The target is a bacterial helix-turn-helix domain-containing protein.

Target sequence: MNIGITLRQIRKDKKMTQQELADKIEISRSYLSDIENGQKNPSVETVKKLADKLGVTVAYLTSGNKMLSDLTDDEKKEQLSQLRFKLNQDNTKLELNLKSNLFELIQRDLKYLDVHYFNNVYNFYELEKTEDDNLLFISVLLQMLRQHKMSGSKEAYDDIINDFDDFLKRYLNIK

Starting minibinder: NDSFSSYDFYKDLFVLKDFIEELIEEYPDKSDRLRKVLDRLFRIAFNPGRFDEETINEILQELEDILSD

Predicted starting complex, target first:
């Protein structure tokens, strides 16, 4: 576990010396230094004290990845600002960017399987292009598969299966 | 009679979906609440006549509330 690097970074960001942090959690500065340098593995109790005094989650300290509650108010505002920026973008620019990706893809040295795959997508689009709900479902499904690849859950599996079952019943006109 | 561009509606839907899914993946400590918002978004996606500016604002407010906790 790479606690030492994360611990040092958080401590420096809060402008604390090793002595100050060590005093607050009642350990020696040399022990804290050993933890930061990866020479010793701290106990669960020590990790909890470190996280508490630093005002971060144990998960952040042990993983090196911030949890949402570890973000500052400014970092949280930046997340929402990025979302609002994307929501307010002109569709024309977004459309051109996506078209550029498709042009680049088609120019690659595509193999028979690749071209056949995209041709099936083309034929489905031609069939369904006036049925926005059908295009939406397939587009969302592909995105869900990509987002959950190799990192999915039973819940994600159940959700995808249920949504696809509902779609199939409607699409195939099955009661 | 659809009076709005389908690109605006679907663009907003996909932007919101991507954002919420990225938050769930990156920040596990709020994943349960974020999944509930995502569930609501999926239900709107399968009934698109209900997706409008008020719905977007409601989703944005709930995301802001989750981030503020």
């Amino acid at each position: 576990m790479n606690i030492g690097i994360t611990l040092r970074q958080i401590r420096k960001d809060k402008k604390m010396t090793q002595q100050e942090l060590a005093d607050k959690i009642e350990i020696s500065r040399s022990y804290l230094s050993d933890i930061e340098n990866g020479q010793k593995n701290p106990s669960v109790e020590t990790v909890k004290k470190l996280a508490d005094k630093l005002g971060v989650t144990v998960a952040y300290l042990t993983s090196g990845n911030k949890m949402l509650s570890d973000l500052t108010d400014d970092e949280k505002k930046e997340q929402l600002s990025q979302l609002r920026f994307k929501l307010n973008q002109d569709n024309t620019k977004l459309e051109l960017n996506l078209k550029s990706n498709l042009f680049e893809l088609i120019q690659r040295d595509l193999k028979y399987l690749d071209v056949h795959y995209f041709n099936n997508v083309y034929n489905f689009y031609e069939l369904e292009k006036t049925e926005d709900d059908n295009l939406l479902f397939i587009s969302v499904l592909l995105q869900m598969l990509r987002q959950h690849k190799m990192s999915g859950s039973k819940e994600a599996y159940d959700d995808i299966i249920n949504d696809f079952d509902d779609f199939l019943k409607r699409y195939l006109n099955i009661k | 009679n659809d009076s709005f561009s389908s690109y605006d509606f679907y663009k907003d839907l996909f932007v919101l979906k991507d954002f919420i899914e990225e938050l769930i993946e990156e920040y596990p400590d709020k994943s349960d609440r974020l999944r509930k918002v995502l569930d609501r978004l999926f239900r709107i996606a399968f009934n698109p006549g209900r997706f409008d500016e008020e719905t977007i604002n409601e989703i944005l407010q709930e995301l802001e509330d989750i981030l503020s906790d």

Every structure and outcome described here comes from a model's prediction, and none from an experiment.

What happens when the binder's lysine 11, in helix 1, changes to arginine? The two designs are about level by the score. Lysine already hydrogen-bonds to the backbone of target Leu87 and rests against Asn91 and Leu94. Arginine adds hydrogen bonds to Asn91 and the backbone of Lys86 and Gln89, but extra bonds need not bring a net gain. The starting design remains the reference, the best design so far.

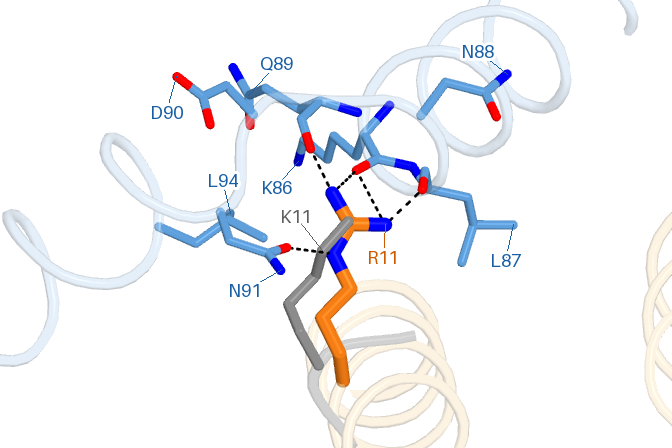
Lysine 11 to arginine near target Lys86, Leu87, Asn91 and Leu94, with the old side chain gray, the new one orange and target residues blue. Only one of the repeated predictions is pictured each time, with dashes for its possible hydrogen bonds; some don't hold up in repeat predictions, and the text doesn't count them.

How does the binder fare with aspartate 12 to glycine and valine 15 to phenylalanine? It is predicted to bind worse, and both mutations are dropped. In the reference, both helix 1 residues touch target Leu87, and Val15 also meets Lys86. The variant cannot be placed reliably on the target. Glycine may loosen the helix, or the ring may crowd the surface.

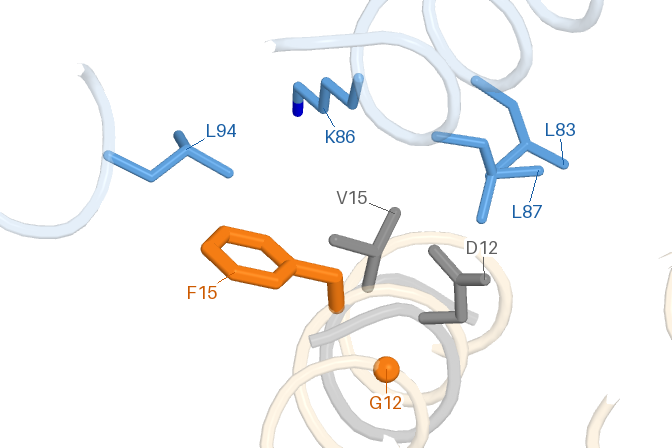
Aspartate 12 to glycine and valine 15 to phenylalanine, overlaid on the earlier pose near target Leu83, Lys86 and Leu87.

What about aspartate 18 to glutamate with glutamate 21 to methionine, further along helix 1? No real change in affinity is expected, so the reference stays. Neither acid at position 18 holds a lasting contact. Methionine settles against target Gln147, which Glu21 only grazes, without evident benefit.

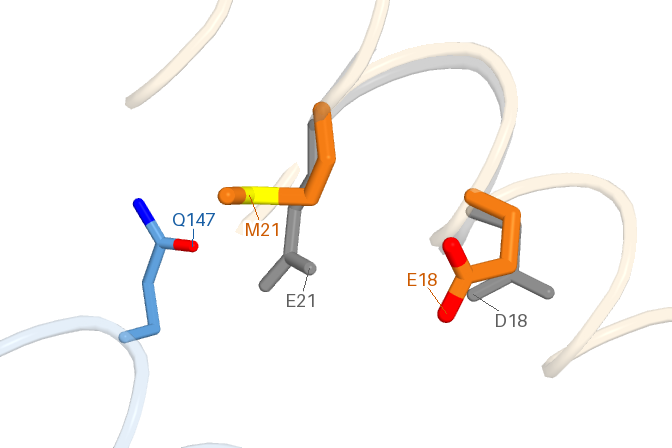
Aspartate 18 to glutamate and glutamate 21 to methionine near target Gln147, with the old binder overlaid on the new pose.

Does changing glutamate 25 to aspartate matter? By the score it hardly does, and the mutation is not kept. The charge is the same, and neither side chain engages the target from this end of helix 1. Contacts appear elsewhere, including a salt bridge from binder Arg43 to target Asp163, yet bring no advantage.

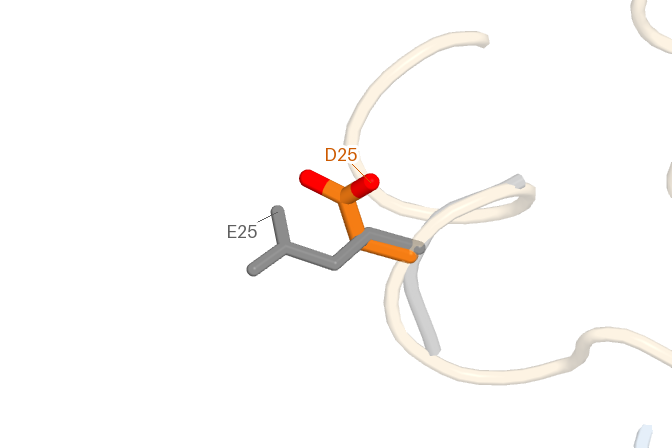
Glutamate 25 to aspartate, with the old binder overlaid on the new pose and no target residue close enough to draw.

Suppose lysine 11 goes to phenylalanine and glutamate 21 to glutamine? The result is expected to be a weaker binder and is set aside. Its position on the target is uncertain, so the new contacts are unknown. A phenyl ring cannot donate the hydrogen bond that lysine and arginine offer to the backbone of target Leu87. That is a plausible cause, though Gln21 may contribute.

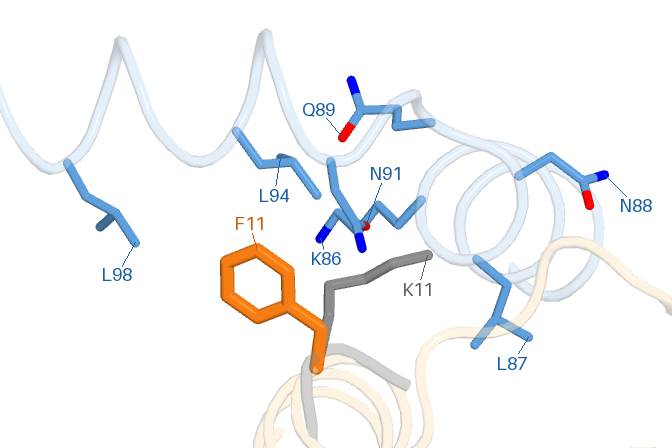
Lysine 11 to phenylalanine, overlaid on the earlier pose near target Leu87, Asn91 and Leu94.

What does leucine 67 to phenylalanine do in the binder's helix 3? This mutation is expected to enhance affinity, and it becomes the reference. Leucine lies against target Leu68 and Leu80, with a backbone hydrogen bond to Lys76. Phenylalanine keeps all of this and also presses against Lys76 and Gln79, so the broader ring probably fills this largely nonpolar patch more completely. Elsewhere, binder Arg43 pairs with target Asp163.

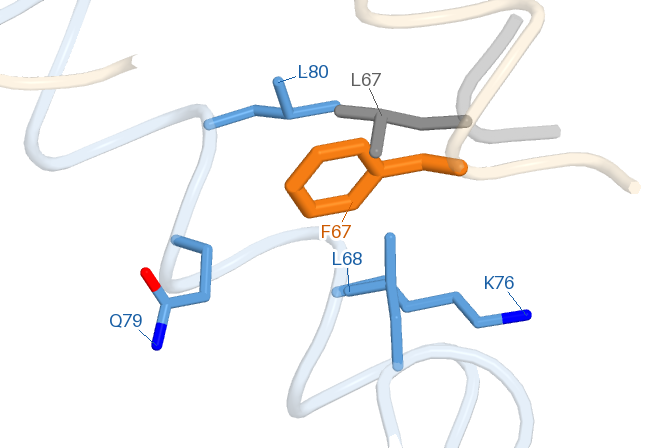
Leucine 67 to phenylalanine among target Leu68, Lys76, Gln79 and Leu80.

And phenylalanine 19 to tryptophan, in helix 1? The variant is inferior by the score, so Phe19 stays. In the starting design, its ring sits against target Gln79 and Leu83. With tryptophan, no dependable binding arrangement emerges, which suggests that the larger indole does not fit the space.

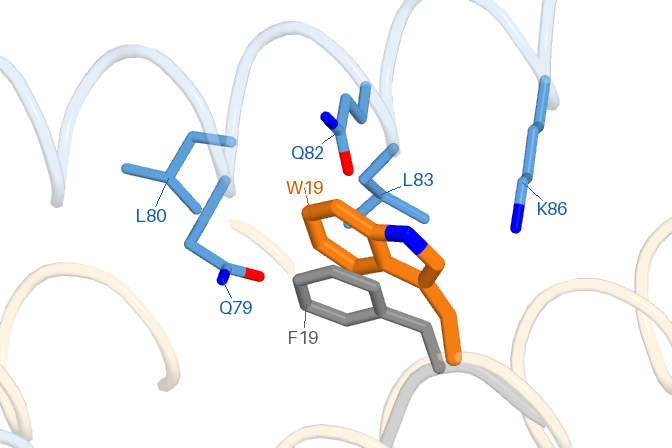
Phenylalanine 19 to tryptophan, overlaid on the earlier pose near target Gln79, Leu83 and Lys86.

What follows from serine 31 to alanine together with serine 68 to phenylalanine? The design is predicted to bind better, and both mutations are carried forward. Neither serine has a stable contact with the target. At the end of helix 3, the new Phe68 lies against target Asp73 and Lys76, where the lysine's long carbon chain can support a ring. Ala31 stays off the interface but may steady helix 2, so the credit cannot be divided.

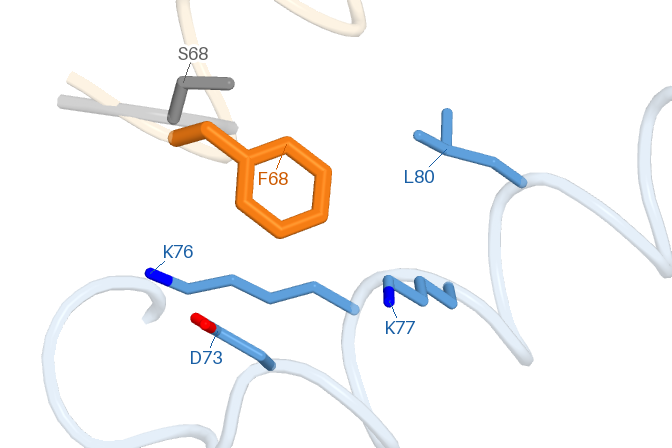
Serine 68 to phenylalanine near target Asp73, Lys76, Lys77 and Leu80.

How do arginine 43 to isoleucine and phenylalanine 68 to isoleucine turn out? They are expected to reduce affinity sharply, and neither is kept. From helix 2, Arg43 forms salt bridges with target Asp159 and Asp163, whereas the short, uncharged isoleucine only brushes Asp159. Ile68 loses the ring's contacts with target Asp73 and Lys76. Either loss could matter.

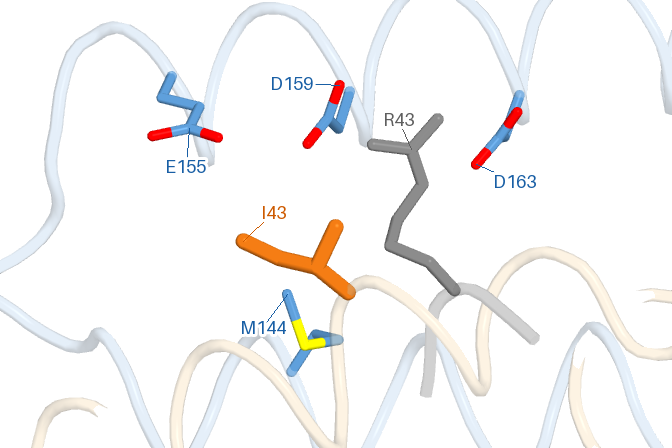
Arginine 43 to isoleucine near target Met144, Asp159 and Asp163.

What if tyrosine 27 becomes glutamate and phenylalanine 46 becomes methionine? A weaker binder is expected, and the reference stands. In the loop after helix 1, Glu27 still touches target Met67 and Leu68 and bonds to the latter's backbone, but gives up Leu71 and the hydrogen bond to Gln79. Nearby, binder Asp29 loses its contacts with Met67 and Leu68. In helix 2, Met46 keeps target Phe137, Val140, Leu141 and Met144 but loses Asp163. A charge on the loop's greasy patch may be the larger cost, though it is not tested alone.

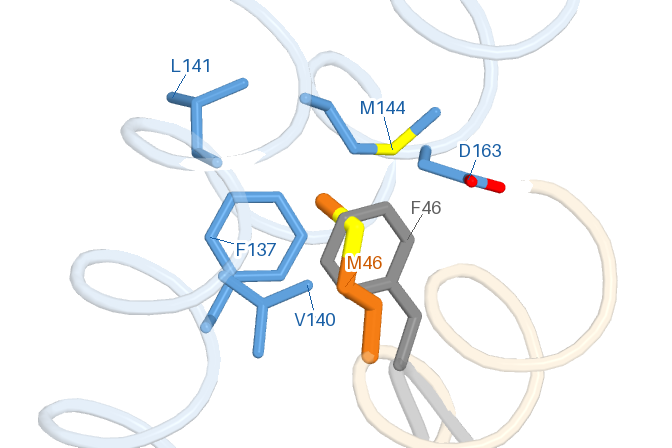
Phenylalanine 46 to methionine among target Phe137, Val140, Leu141, Met144 and Asp163.

What comes of arginine 43 to alanine, again with phenylalanine 68 to isoleucine? This design is far inferior by the score and is discarded. It has no trustworthy placement on the target. Alanine cannot pair with target Asp159 and Asp163, and the ring beside Lys76 is gone. Since both replacements of Arg43 come with Ile68, the blame cannot be assigned to one position.

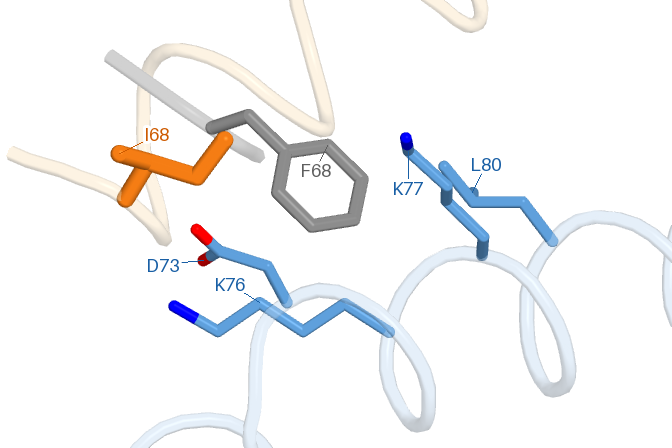
Phenylalanine 68 to isoleucine near target Asp73, Lys76, Lys77 and Leu80.

How does lysine 17 to methionine affect helix 1? It is predicted to bind better, giving a new reference. Lysine touches target Gln143 but brings its positive charge close to Arg146. Methionine keeps Gln143 and reaches Val140, probably trading repulsion for nonpolar contact. Binder Phe14 also settles against target Ser139 and Val140, and binder Asp18 hydrogen-bonds to Gln143.

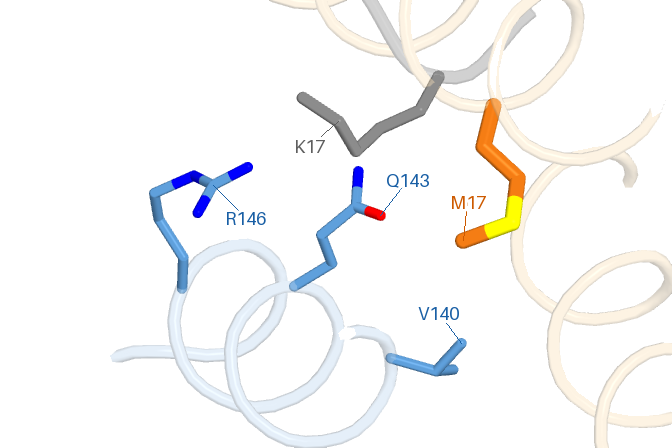
Lysine 17 to methionine near target Val140, Gln143 and Arg146.

What about phenylalanine 42 to tyrosine with phenylalanine 46 to leucine, both in helix 2? Predicted affinity is essentially unchanged, and the phenylalanines stay. Tyr42 keeps target Val140, Gln143 and Met144 while losing Gln147. Leu46 meets the same residues as the ring it replaces, including target Phe137 and Met144. This patch seems to tolerate some variety among sizeable, mostly nonpolar side chains.

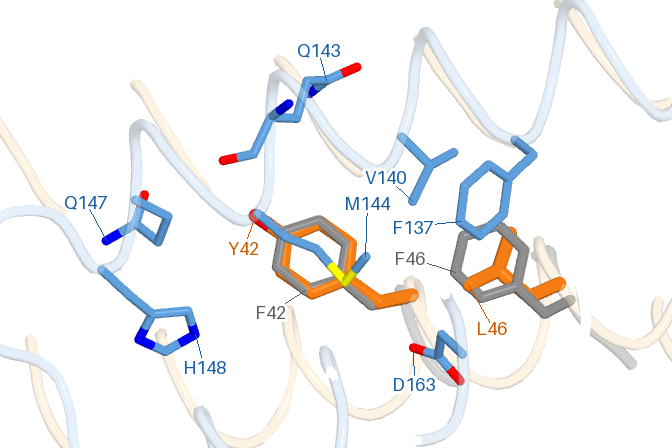
Phenylalanine 42 to tyrosine and phenylalanine 46 to leucine near target Phe137, Val140, Gln143 and Met144.

Where do tyrosine 27 to phenylalanine and alanine 45 to glycine lead? The pair is superior by the score and is adopted. Phe27 keeps target Met67, Leu68 and Leu71 without the hydrogen bond to Gln79, so the hydroxyl appears dispensable. Gly45 only skims target Leu136 and Val140, where alanine rested on Val140. Meanwhile, binder Phe46 gains target Leu141 and Ile160, and binder Phe9 gains Leu136. Removing the methyl may let helix 2 sit closer, but this step does not separate the mutations.

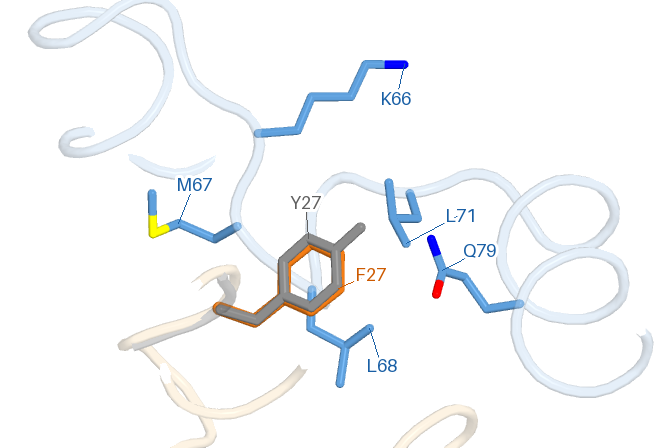
Tyrosine 27 to phenylalanine near target Met67, Leu68, Leu71 and Gln79.

What is the effect of serine 6 to phenylalanine with isoleucine 56 to lysine? The variant is predicted to bind about as well, and the reference is retained. Position 6, just before helix 1, makes no lasting contact in either form, and position 56 in helix 3 only grazes target Leu87. Both probably lie too far out to matter.

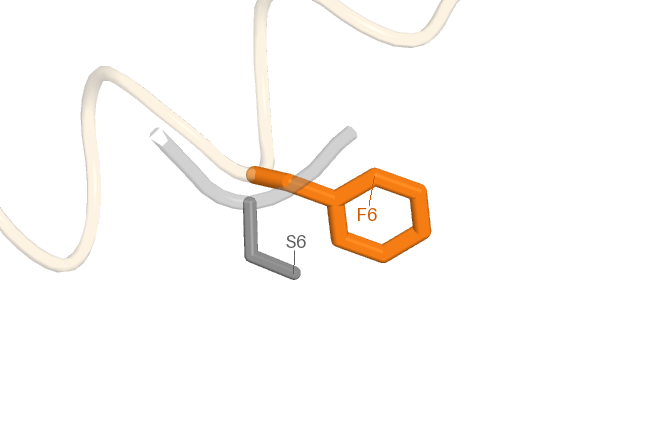
Serine 6 to phenylalanine, with no target residue close enough to draw.

The best design overall carries Met17, Phe27, Ala31, Gly45, Phe67 and Phe68. It is predicted to bind far better than the starting design, and its interface is modelled with confidence.

Final sequence: NDSFSSYDFYKDLFVLMDFIEELIEEFPDKADRLRKVLDRLFRIGFNPGRFDEETINEILQELEDIFFD

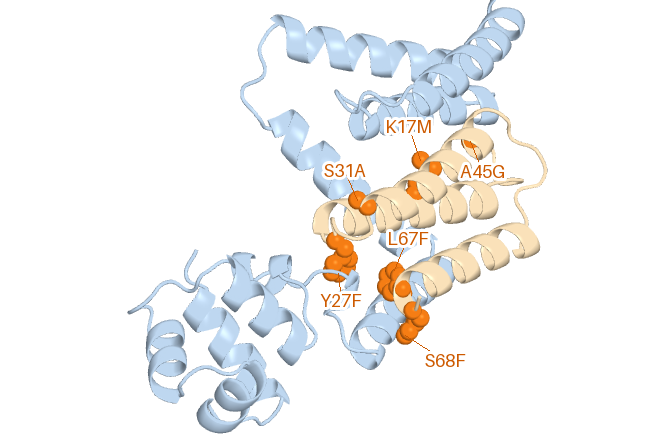
The whole final complex, with the target pale blue, the binder pale orange and side chains that differ from the start as orange spheres.

What, then, does this target want? The predictions favor nonpolar cover on two broad regions. On one, binder Phe27 meets target Met67, Leu68 and Leu71, while binder Phe67 and Phe68 lie around target Lys76. Binder Val15, Leu16, Phe19 and Leu60 extend that surface over target Leu83 and Leu87. On the other, binder Phe14, Met17, Phe42 and Phe46 surround target Val140, with some latitude at positions 42 and 46.

At the edges, the predictions favor matched polar groups: lysine or arginine at binder position 11 for the backbone of target Leu87, and arginine at 43 facing target Asp159 and Asp163. They disfavor lysine at binder position 17, near target Arg146, and tryptophan at 19. With less certainty, because these mutations come in pairs, they also warn against glycine at 12, phenylalanine at 11 or 15, glutamate at 27, and giving up Arg43 and Phe68.